Tuning a nanobody against a TetR family regulator

The starting design is a 120-residue nanobody that lies across a mostly helical surface of its target, a TetR family transcriptional regulator C-terminal domain-containing protein from Actinomycetes.

Target sequence: MTYAVLRYVRRNLERQEMLRLLALMAAEASAPDHPAHEWFRDRYERVVTAFTTAVRRDQELGRISNRRHPELIAAALVAMWDGLQLQWLIDPRRDLLAGMSAGLEDLLGDPAVGDRHP

Starting nanobody: EVQLAESGGGLVEPGGSLRLSCAASGRTGKDDLEGWGRQAPGKQRELVATIFNKGVAYYVDSVKGRFTISRDNAKNTVYLQMNSLKPEDTAVYYCNAMDLEPPVVDMESWGQGTQVTVSS

This is the structural model for those sequences.
């Protein structure tokens, strides 16, 4: 799972302008009466659900500790990604890949580099 | 493979209007974000207008109030109505389509472009 997340993060480095628009739109859509409110709510639910499934699978395979509920881990992962990405959008000198790698290690346990260490 | 085809460009006087069309064909998928960008000679491509499939639109400040983006879901077509055109609007206009799974942009496609020229 860690490698898959970092692969998407690397692709995002090439999509800065679109990701800035996404961040703006998500913030505006947080208002309950915004026309896109339900669209963003449903999208975040889908994303957190997809990560919950992946975390649960890795817990069953012994790749991630099974001491925490997978939905809480998934929600924290998405929150960390959104936050670090926003900081990078504001200041692109930040190393988004390094920040994500360190954060995934803290969140998912040792090692941060996914399901194995060479 | 998604194909995006722009049309409706041309030569227009300042203050005039044009309506650009972008028809999508090929692969059927979610059209989460669709929009228009433009590139003037010697400049970088810039986003101009973006629309969600729910009809929520965003515009760059230089065109706000003059340009309107809209979508016809039945025809799988996105339009850009350009009013009060200025010489600085002269550019090749490209449509684009993306799938978004926040925090990720999953797929991005651009058309081949249509020329808009606003002559003084």
């Amino acid at each position: 799972m860690t490698y898959a997340v970092l692969r998407y993060v690397r692709r995002n480095l090439e999509r800065q302008e679109m990701l800035r628009l996404l961040a703006l739109m998500a913030a505006e859509a947080s208002a309950p009466d915004h026309p896109a409110h339900e669209w963003f709510r449903d999208r975040y639910e889908r994303v957190v659900t997809a990560f919950t499934t992946a975390v649960r699978r890795d817990q069953e395979l012994g790749r991630i500790s099974n001491r925490r509920h997978p939905e809480l881990i998934a929600a924290a992962l998405v929150a960390m990604w959104d936050g670090l990405q926003l900081q990078w959008l504001i200041d692109p000198r930040r190393d988004l890949l390094a920040g994500m790698s360190a954060g995934l290690e803290d969140l998912l346990g040792d090692p941060a580099v996914g399901d194995r260490h060479p | 493979e998604v194909q995006l085809a722009e049309s409706g460009g041309g030569l227009v006087e300042p203050g005039g209007s044009l309506r650009l069309s972008c028809a999508a064909s090929g692969r059927t998928g979610k059209d989460d974000l669709e929009g228009w960008g433009r590139q003037a000679p010697g400049k970088q491509r810039e986003l101009v207008a973006t629309i969600f499939n729910k009809g929520v639109a965003y515009y760059v400040d230089s065109v706000k109030g003059r340009f309107t983006i809209s979508r016809d879901n039945a025809k799988n077509t996105v339009y850009l109505q350009m009013n009060s055109l200025k010489p600085e609007d002269t550019a090749v206009y490209y449509c684009n389509a993306m799938d978004l799974e926040p925090p990720v942009v999953d797929m991005e496609s651009w058309g081949q472009g249509t020329q808009v020229t606003v002559s003084s």

Residues are numbered sequentially along each chain, not by an antibody scheme. Of the nanobody's binding loops, CDR3 reaches furthest across the site, with P103 and V104 against the target's W81 and E101 and E108 paired with target arginines. In CDR2, F52 sits among the target's M25, A36, W39 and F40, while Y58 hydrogen-bonds to its E28. CDR1 and the framework residue L47 add further contacts.

Every structure and outcome here is a computed view of the interface, and none has been measured in a lab. Each mutant is built from and compared with the best design so far, called the parent sequence. All edits are to the nanobody.

1. What does N53→G do in CDR2? The modelled interface is essentially unchanged, and the edit is not kept. Asparagine only grazes the target's W39, as does glycine, so the side chain seems to contribute little.

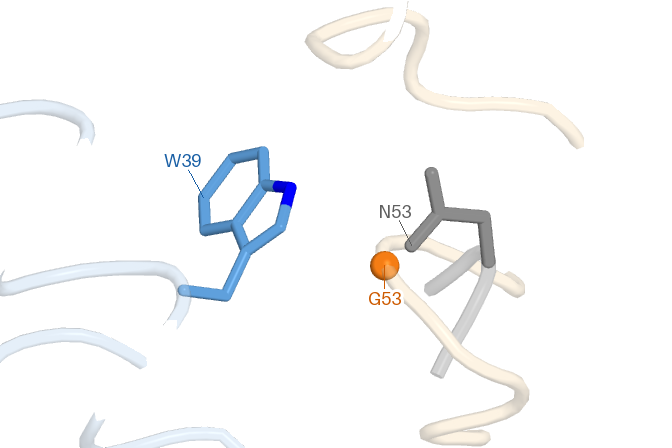
N53→G beside the target's W39, with the old side chain in gray, the new one in orange and target residues in blue. Only one of the repeated predictions is pictured each time, with dashes for its possible hydrogen bonds; some don't hold up in repeat predictions, and the text doesn't count them.

2. How does L100→V fare in CDR3? It is predicted to stabilize the complex, and this mutant becomes the parent sequence. Leucine rests against the target's W39, whereas valine meets its L22, and the backbone hydrogen bond to its R43 survives. The shorter, branched side chain may fit this hydrophobic spot more comfortably.

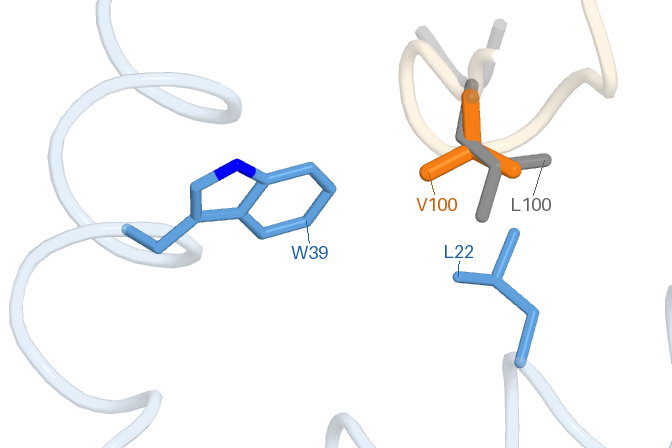
L100→V with the target's L22 and W39.

3. What comes of F52→M in CDR2? The edit is predicted to be tolerated but brings no gain, so the parent sequence stands. Methionine reaches the same target residues as the ring: M25, A36 and W39. Elsewhere, the nanobody's L33 picks up the target's W39, while its L47 loses a backbone hydrogen bond to the target's E17.

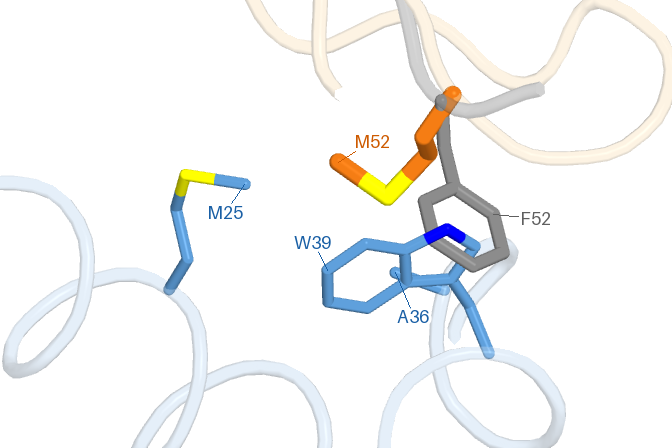
F52→M with the target's M25, A36 and W39, the old binder overlaid on the new pose.

4. And F52→L? Predicted binding stays about level, and phenylalanine remains. Leucine also covers the target's M25, A36 and W39, though the nanobody's Y58 loses touch with the target's L24. Together with the methionine mutant, this suggests that the position needs hydrophobic bulk but not necessarily a ring.

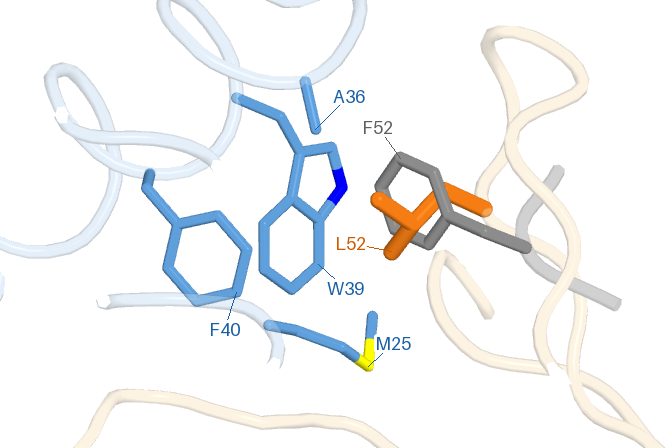
F52→L among the target's M25, A36, W39 and F40.

5. What happens when D32→R in CDR1 joins F52→Y and Y58→F in CDR2? The combination is predicted to destabilize the complex severely and is dropped. The nanobody can no longer be placed reliably, so the new contacts are unknown. Arginine brings a positive charge near the target's R43, tyrosine adds a hydroxyl to a greasy patch, and F58 lacks the hydroxyl for bonding to the target's E28. Any of these could be responsible.

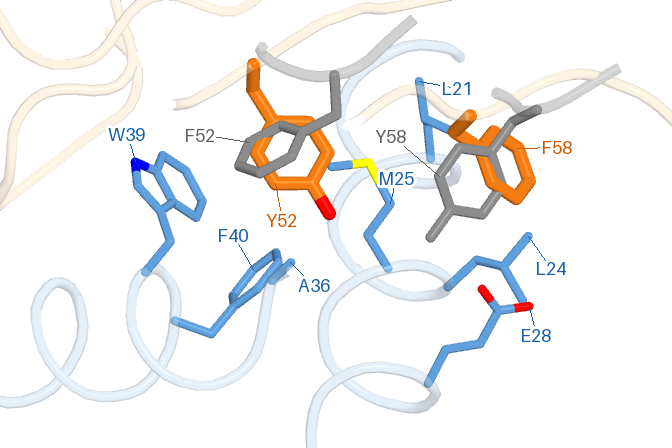
F52→Y and Y58→F with target residues including M25, E28 and W39.

6. How does Y58→P do by itself? This mutant is a poorer predicted binder and is set aside. Tyrosine spans the target's L21, L24 and M25 and hydrogen-bonds to its E28, but proline retains only M25. The nanobody's T50 also loses the target's L21. Proline's short reach is a likely cause, and its backbone constraint may add to the cost.

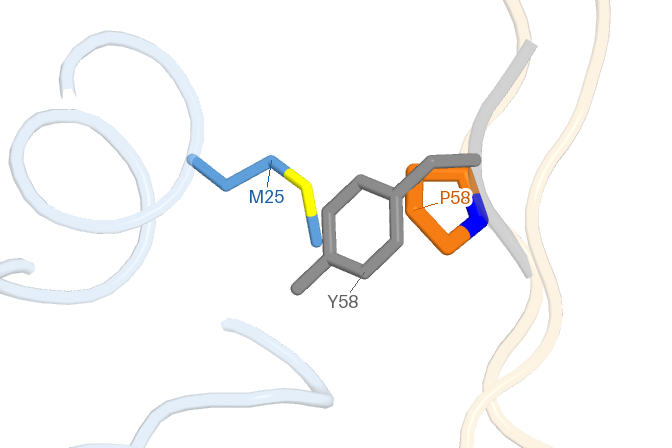
Y58→P beside the target's M25, the old binder overlaid on the new pose.

7. What about L33→V, Y58→L and V100→D, one in each binding loop? The modelled interface deteriorates, and none is kept. V33 loses the target's M25, while L58 holds only that residue. D100 forms a salt bridge with the target's R43, but the backbone bond to R43 and the contact with L22 disappear. The whole pose shifts, bringing CDR3 against the target's V47 and F51 and loosening contacts with its E17 and A36. A new salt bridge does not guarantee a better design.

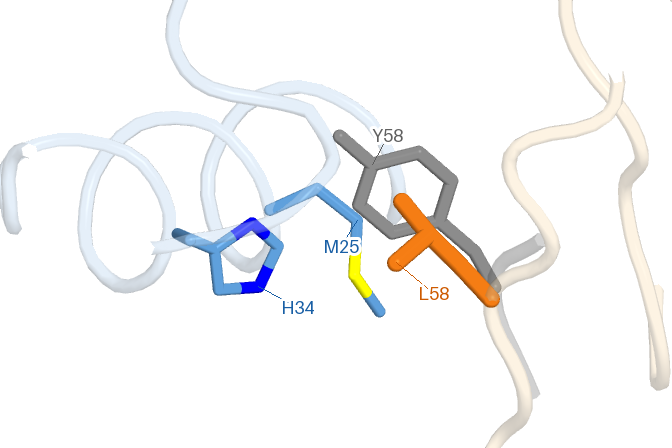
Y58→L with the target's M25 and H34, the old binder overlaid on the new pose.

8. What is the effect of V56→F in CDR2? It is predicted to be neutral, leaving the parent sequence in place. Both side chains lie against H34 and P35 in a target loop. The nanobody gains a backbone bond from D31 to the target's W39 and a salt bridge from K54 to its E38, but P103 loses a backbone bond to its Q85. These changes may roughly cancel.

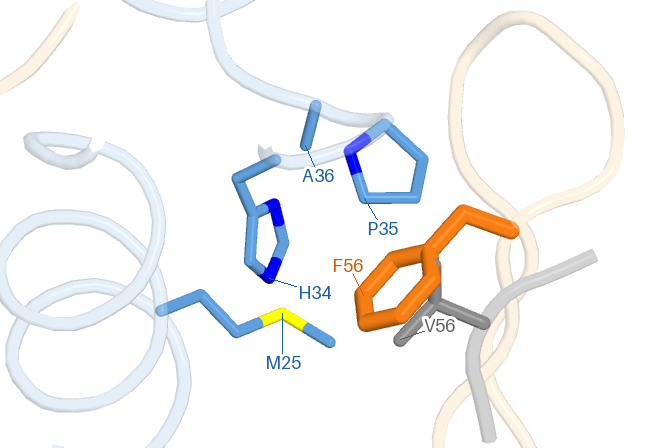
V56→F near the target's M25, H34, P35 and A36.

9. How does V56→F fare alongside Y58→E and, in CDR3, V104→P? The mutant is a far poorer predicted binder and is discarded. No dependable binding geometry emerges. Since V56→F is neutral alone, suspicion falls on the other edits. Glutamate would put a negative charge near the target's E28, and proline could distort the loop where valine meets the target's Y8 and W81.

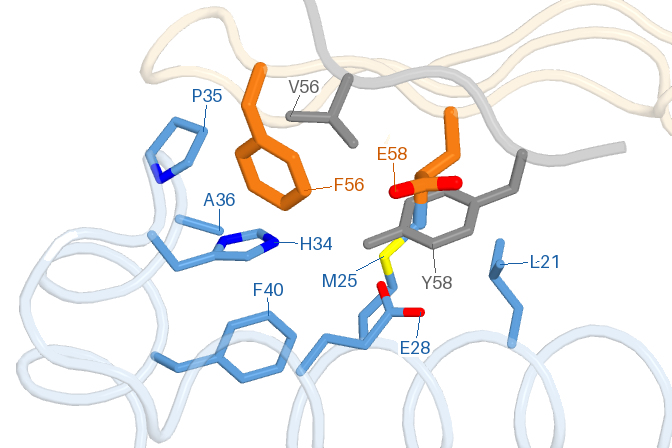
Y58→E and V56→F with target residues including M25, E28, H34 and P35.

10. What follows from Y58→R with the CDR3 edits E101→P and V105→M? Together they are predicted to be very damaging, so the parent sequence is retained. The model cannot say with confidence where this nanobody sits. The edits remove the tyrosine ring, the glutamate that pairs with the target's R43 and R46, and the valine next to its R15 and L19. Their separate costs cannot be told apart.

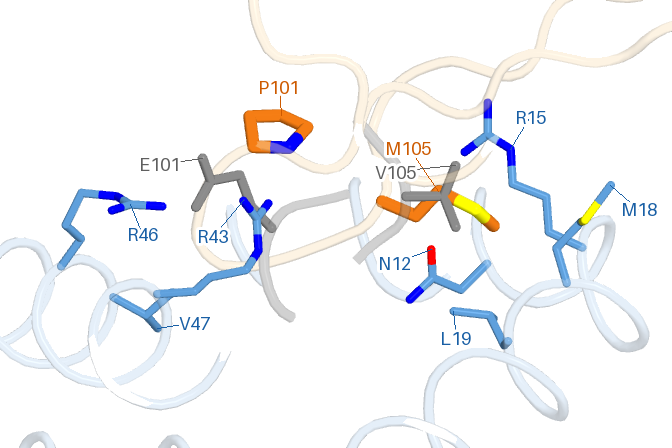
V105→M and E101→P with target residues including R15, L19, R43 and R46.

11. What does Y58→M do alone? It is predicted to destabilize the complex and is not carried forward. Methionine touches the target's M25 and H34 but gives up L21, L24 and the hydrogen bond to E28. As with proline, the nanobody's T50 loses the target's L21. Hydrophobic character alone appears insufficient here, perhaps because tyrosine offers both a broad face and a polar tip.

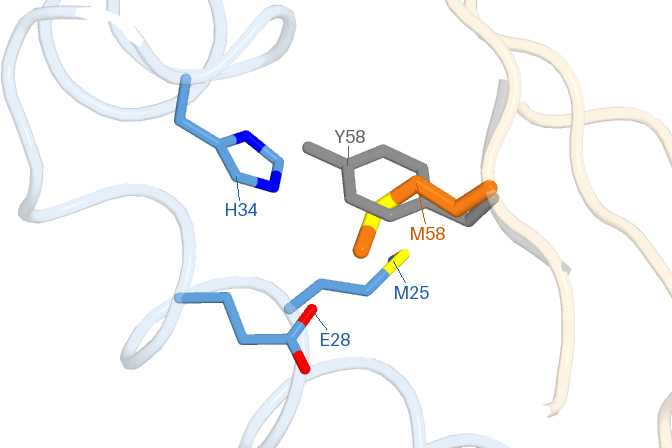
Y58→M with the target's M25, E28 and H34, the old binder overlaid on the new pose.

12. How do Y58→A and the CDR3 edits P103→L and V104→I fare together? The modelled interface deteriorates, and the mutant is dropped. Its placement is too uncertain to read contacts from. Losing the tyrosine is a plausible cause, given the single edits there, but the two residues facing the target's W81 have changed as well.

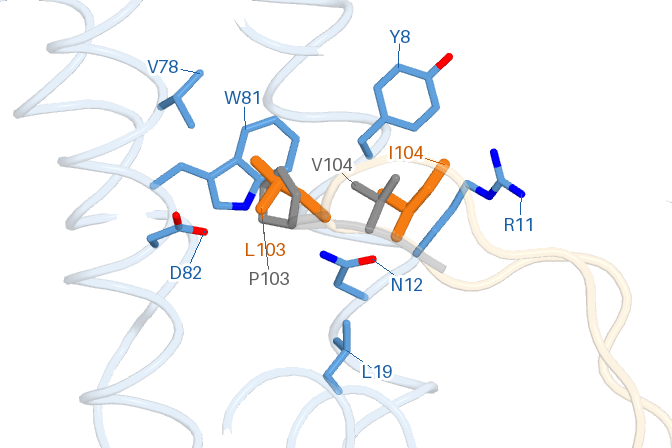
P103→L and V104→I with target residues including Y8, N12, W81 and D82.

13. What if P103→L comes with K54→V in CDR2 and M107→S in CDR3? This set is predicted to be advantageous and becomes the parent sequence. L103 keeps the backbone bonds to the target's N12 and Q85 and the contact with W81, and extends to D82. V54 settles against the target's P35 and A36, where lysine only brushed P35. Neither residue at 107 makes lasting contact, and V105 loses a backbone bond to the target's R15. Closer packing at 54 and 103 may explain the gain, though no edit is isolated.

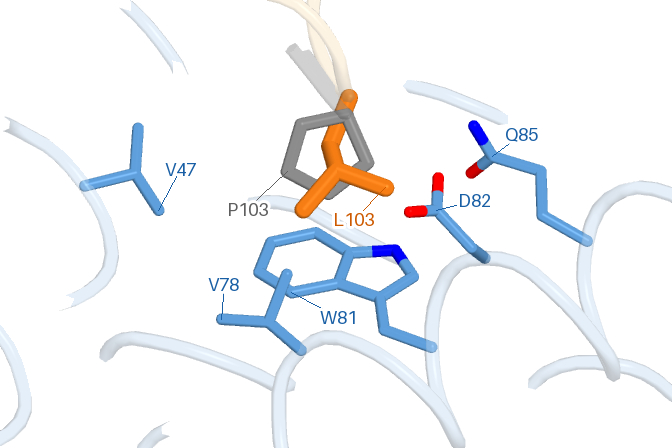
P103→L among the target's V47, V78, W81, D82 and Q85.

14. Does the charge reversal K30→D in CDR1 matter? Predicted binding hardly moves, and lysine stays. In the starting design K30 lies near the target's R43, a like charge, but in this comparison neither lysine nor aspartate engages the target consistently. There seems to be little repulsion to relieve.

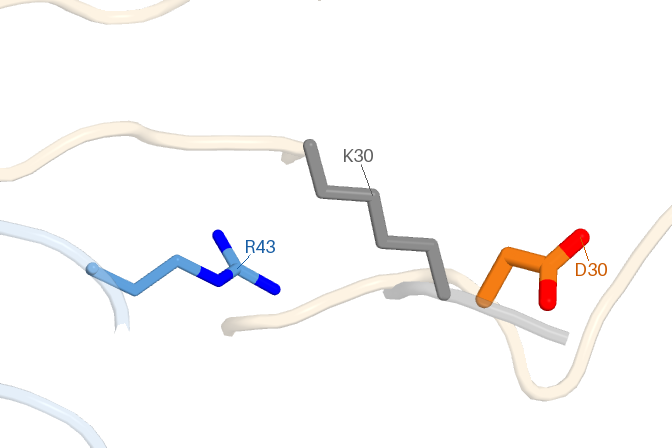
K30→D and the target's R43.

15. What does V104→F do in CDR3? The mutant is a better predicted binder and takes over as the parent sequence. Both residues contact the target's Y8 and W81, but a flat ring probably covers these aromatic neighbors more fully. The gain comes even though the nanobody's E101 loses its salt bridge to the target's R43.

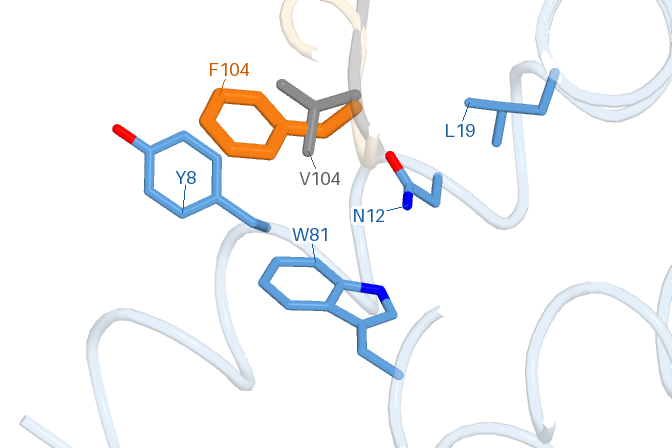
V104→F with the target's Y8, N12, L19 and W81.

16. How does V100→F fare in the same loop? It is predicted to destabilize the complex sharply, so valine remains. The contacts do not explain this: both residues touch the target's L22 and W39 and make a backbone bond to its R43. With valine outperforming both leucine and phenylalanine, limited room is a reasonable inference.

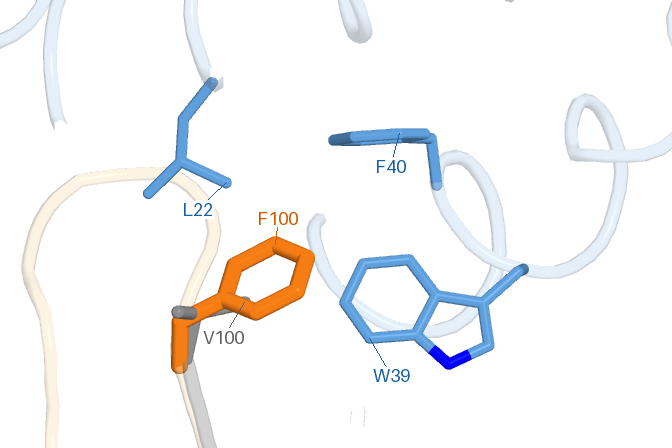
V100→F with the target's L22, W39 and F40.

17. What comes of pairing M98→A and V105→I in CDR3? The modelled interface improves, and both edits enter the parent sequence. Alanine largely withdraws from the target's M18, while isoleucine keeps valine's contacts with the target's R15 and M18 and adds L19. The nanobody's V54 loses the target's P35. Trimming one side chain and extending another may improve the fit along this helix, but their contributions cannot be separated.

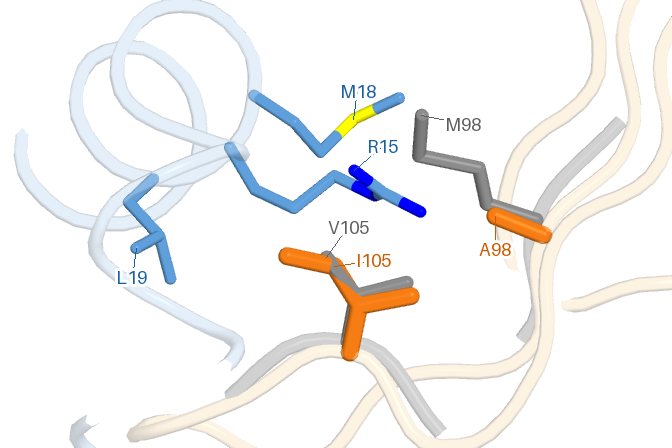
V105→I and M98→A with the target's R15, M18 and L19.

18. What is the effect of F104→I? The edit is predicted to be damaging, and phenylalanine is kept. Isoleucine still touches the target's Y8 and W81, so the contact partners alone do not account for the decline. Phenylalanine now beats both valine and isoleucine, which suggests a preference for a large aromatic surface.

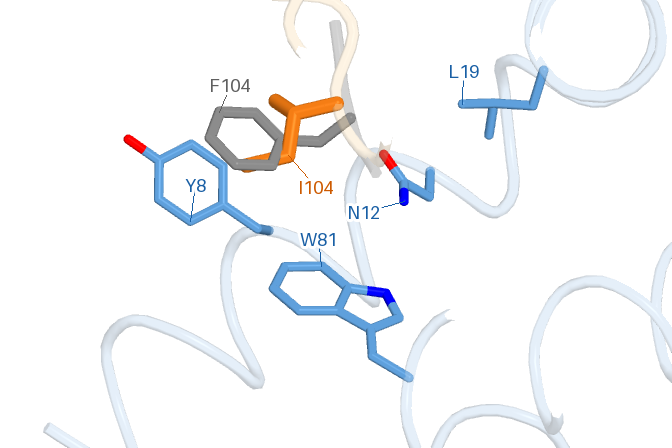
F104→I with the target's Y8, N12, L19 and W81.

The best design overall is mutant 17, which carries K54→V, M98→A, L100→V, P103→L, V104→F, V105→I and M107→S. It is a far better predicted binder than the starting design, and its interface is modelled with confidence.

Final nanobody: EVQLAESGGGLVEPGGSLRLSCAASGRTGKDDLEGWGRQAPGKQRELVATIFNVGVAYYVDSVKGRFTISRDNAKNTVYLQMNSLKPEDTAVYYCNAADVEPLFIDSESWGQGTQVTVSS

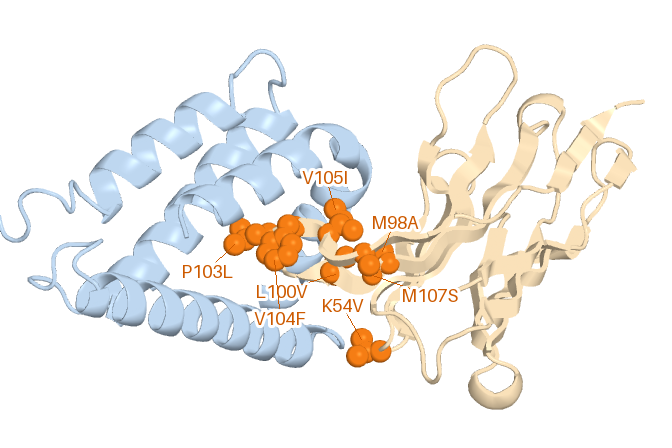
The whole final complex, with the target in pale blue, the nanobody in pale orange and side chains that differ from the start as orange spheres.

So what does this target want? In CDR3, the predictions favor a compact hydrophobic residue at 100, beside the target's L22 and W39, and an aromatic ring at 104, against its Y8 and W81. Leucine at 103 and isoleucine at 105 extend the hydrophobic contact, although each arrived with other edits. Polar contacts accompany this packing in the final model: backbone bonds from positions 100 and 103, and salt bridges from E101 and E108 to the target's R46 and R15.

In CDR2, the predictions favor tyrosine at 58, lying across the target's L21, L24 and M25 and bonding to its E28. Position 52 accepts phenylalanine, leucine or methionine, and 56 accepts valine or phenylalanine. The edits tried at 30 and 53 make little difference. The changes to avoid are a bulky ring at 100, a smaller aliphatic side chain at 104, and replacing Y58, since every mutant lacking that tyrosine is a poorer predicted binder.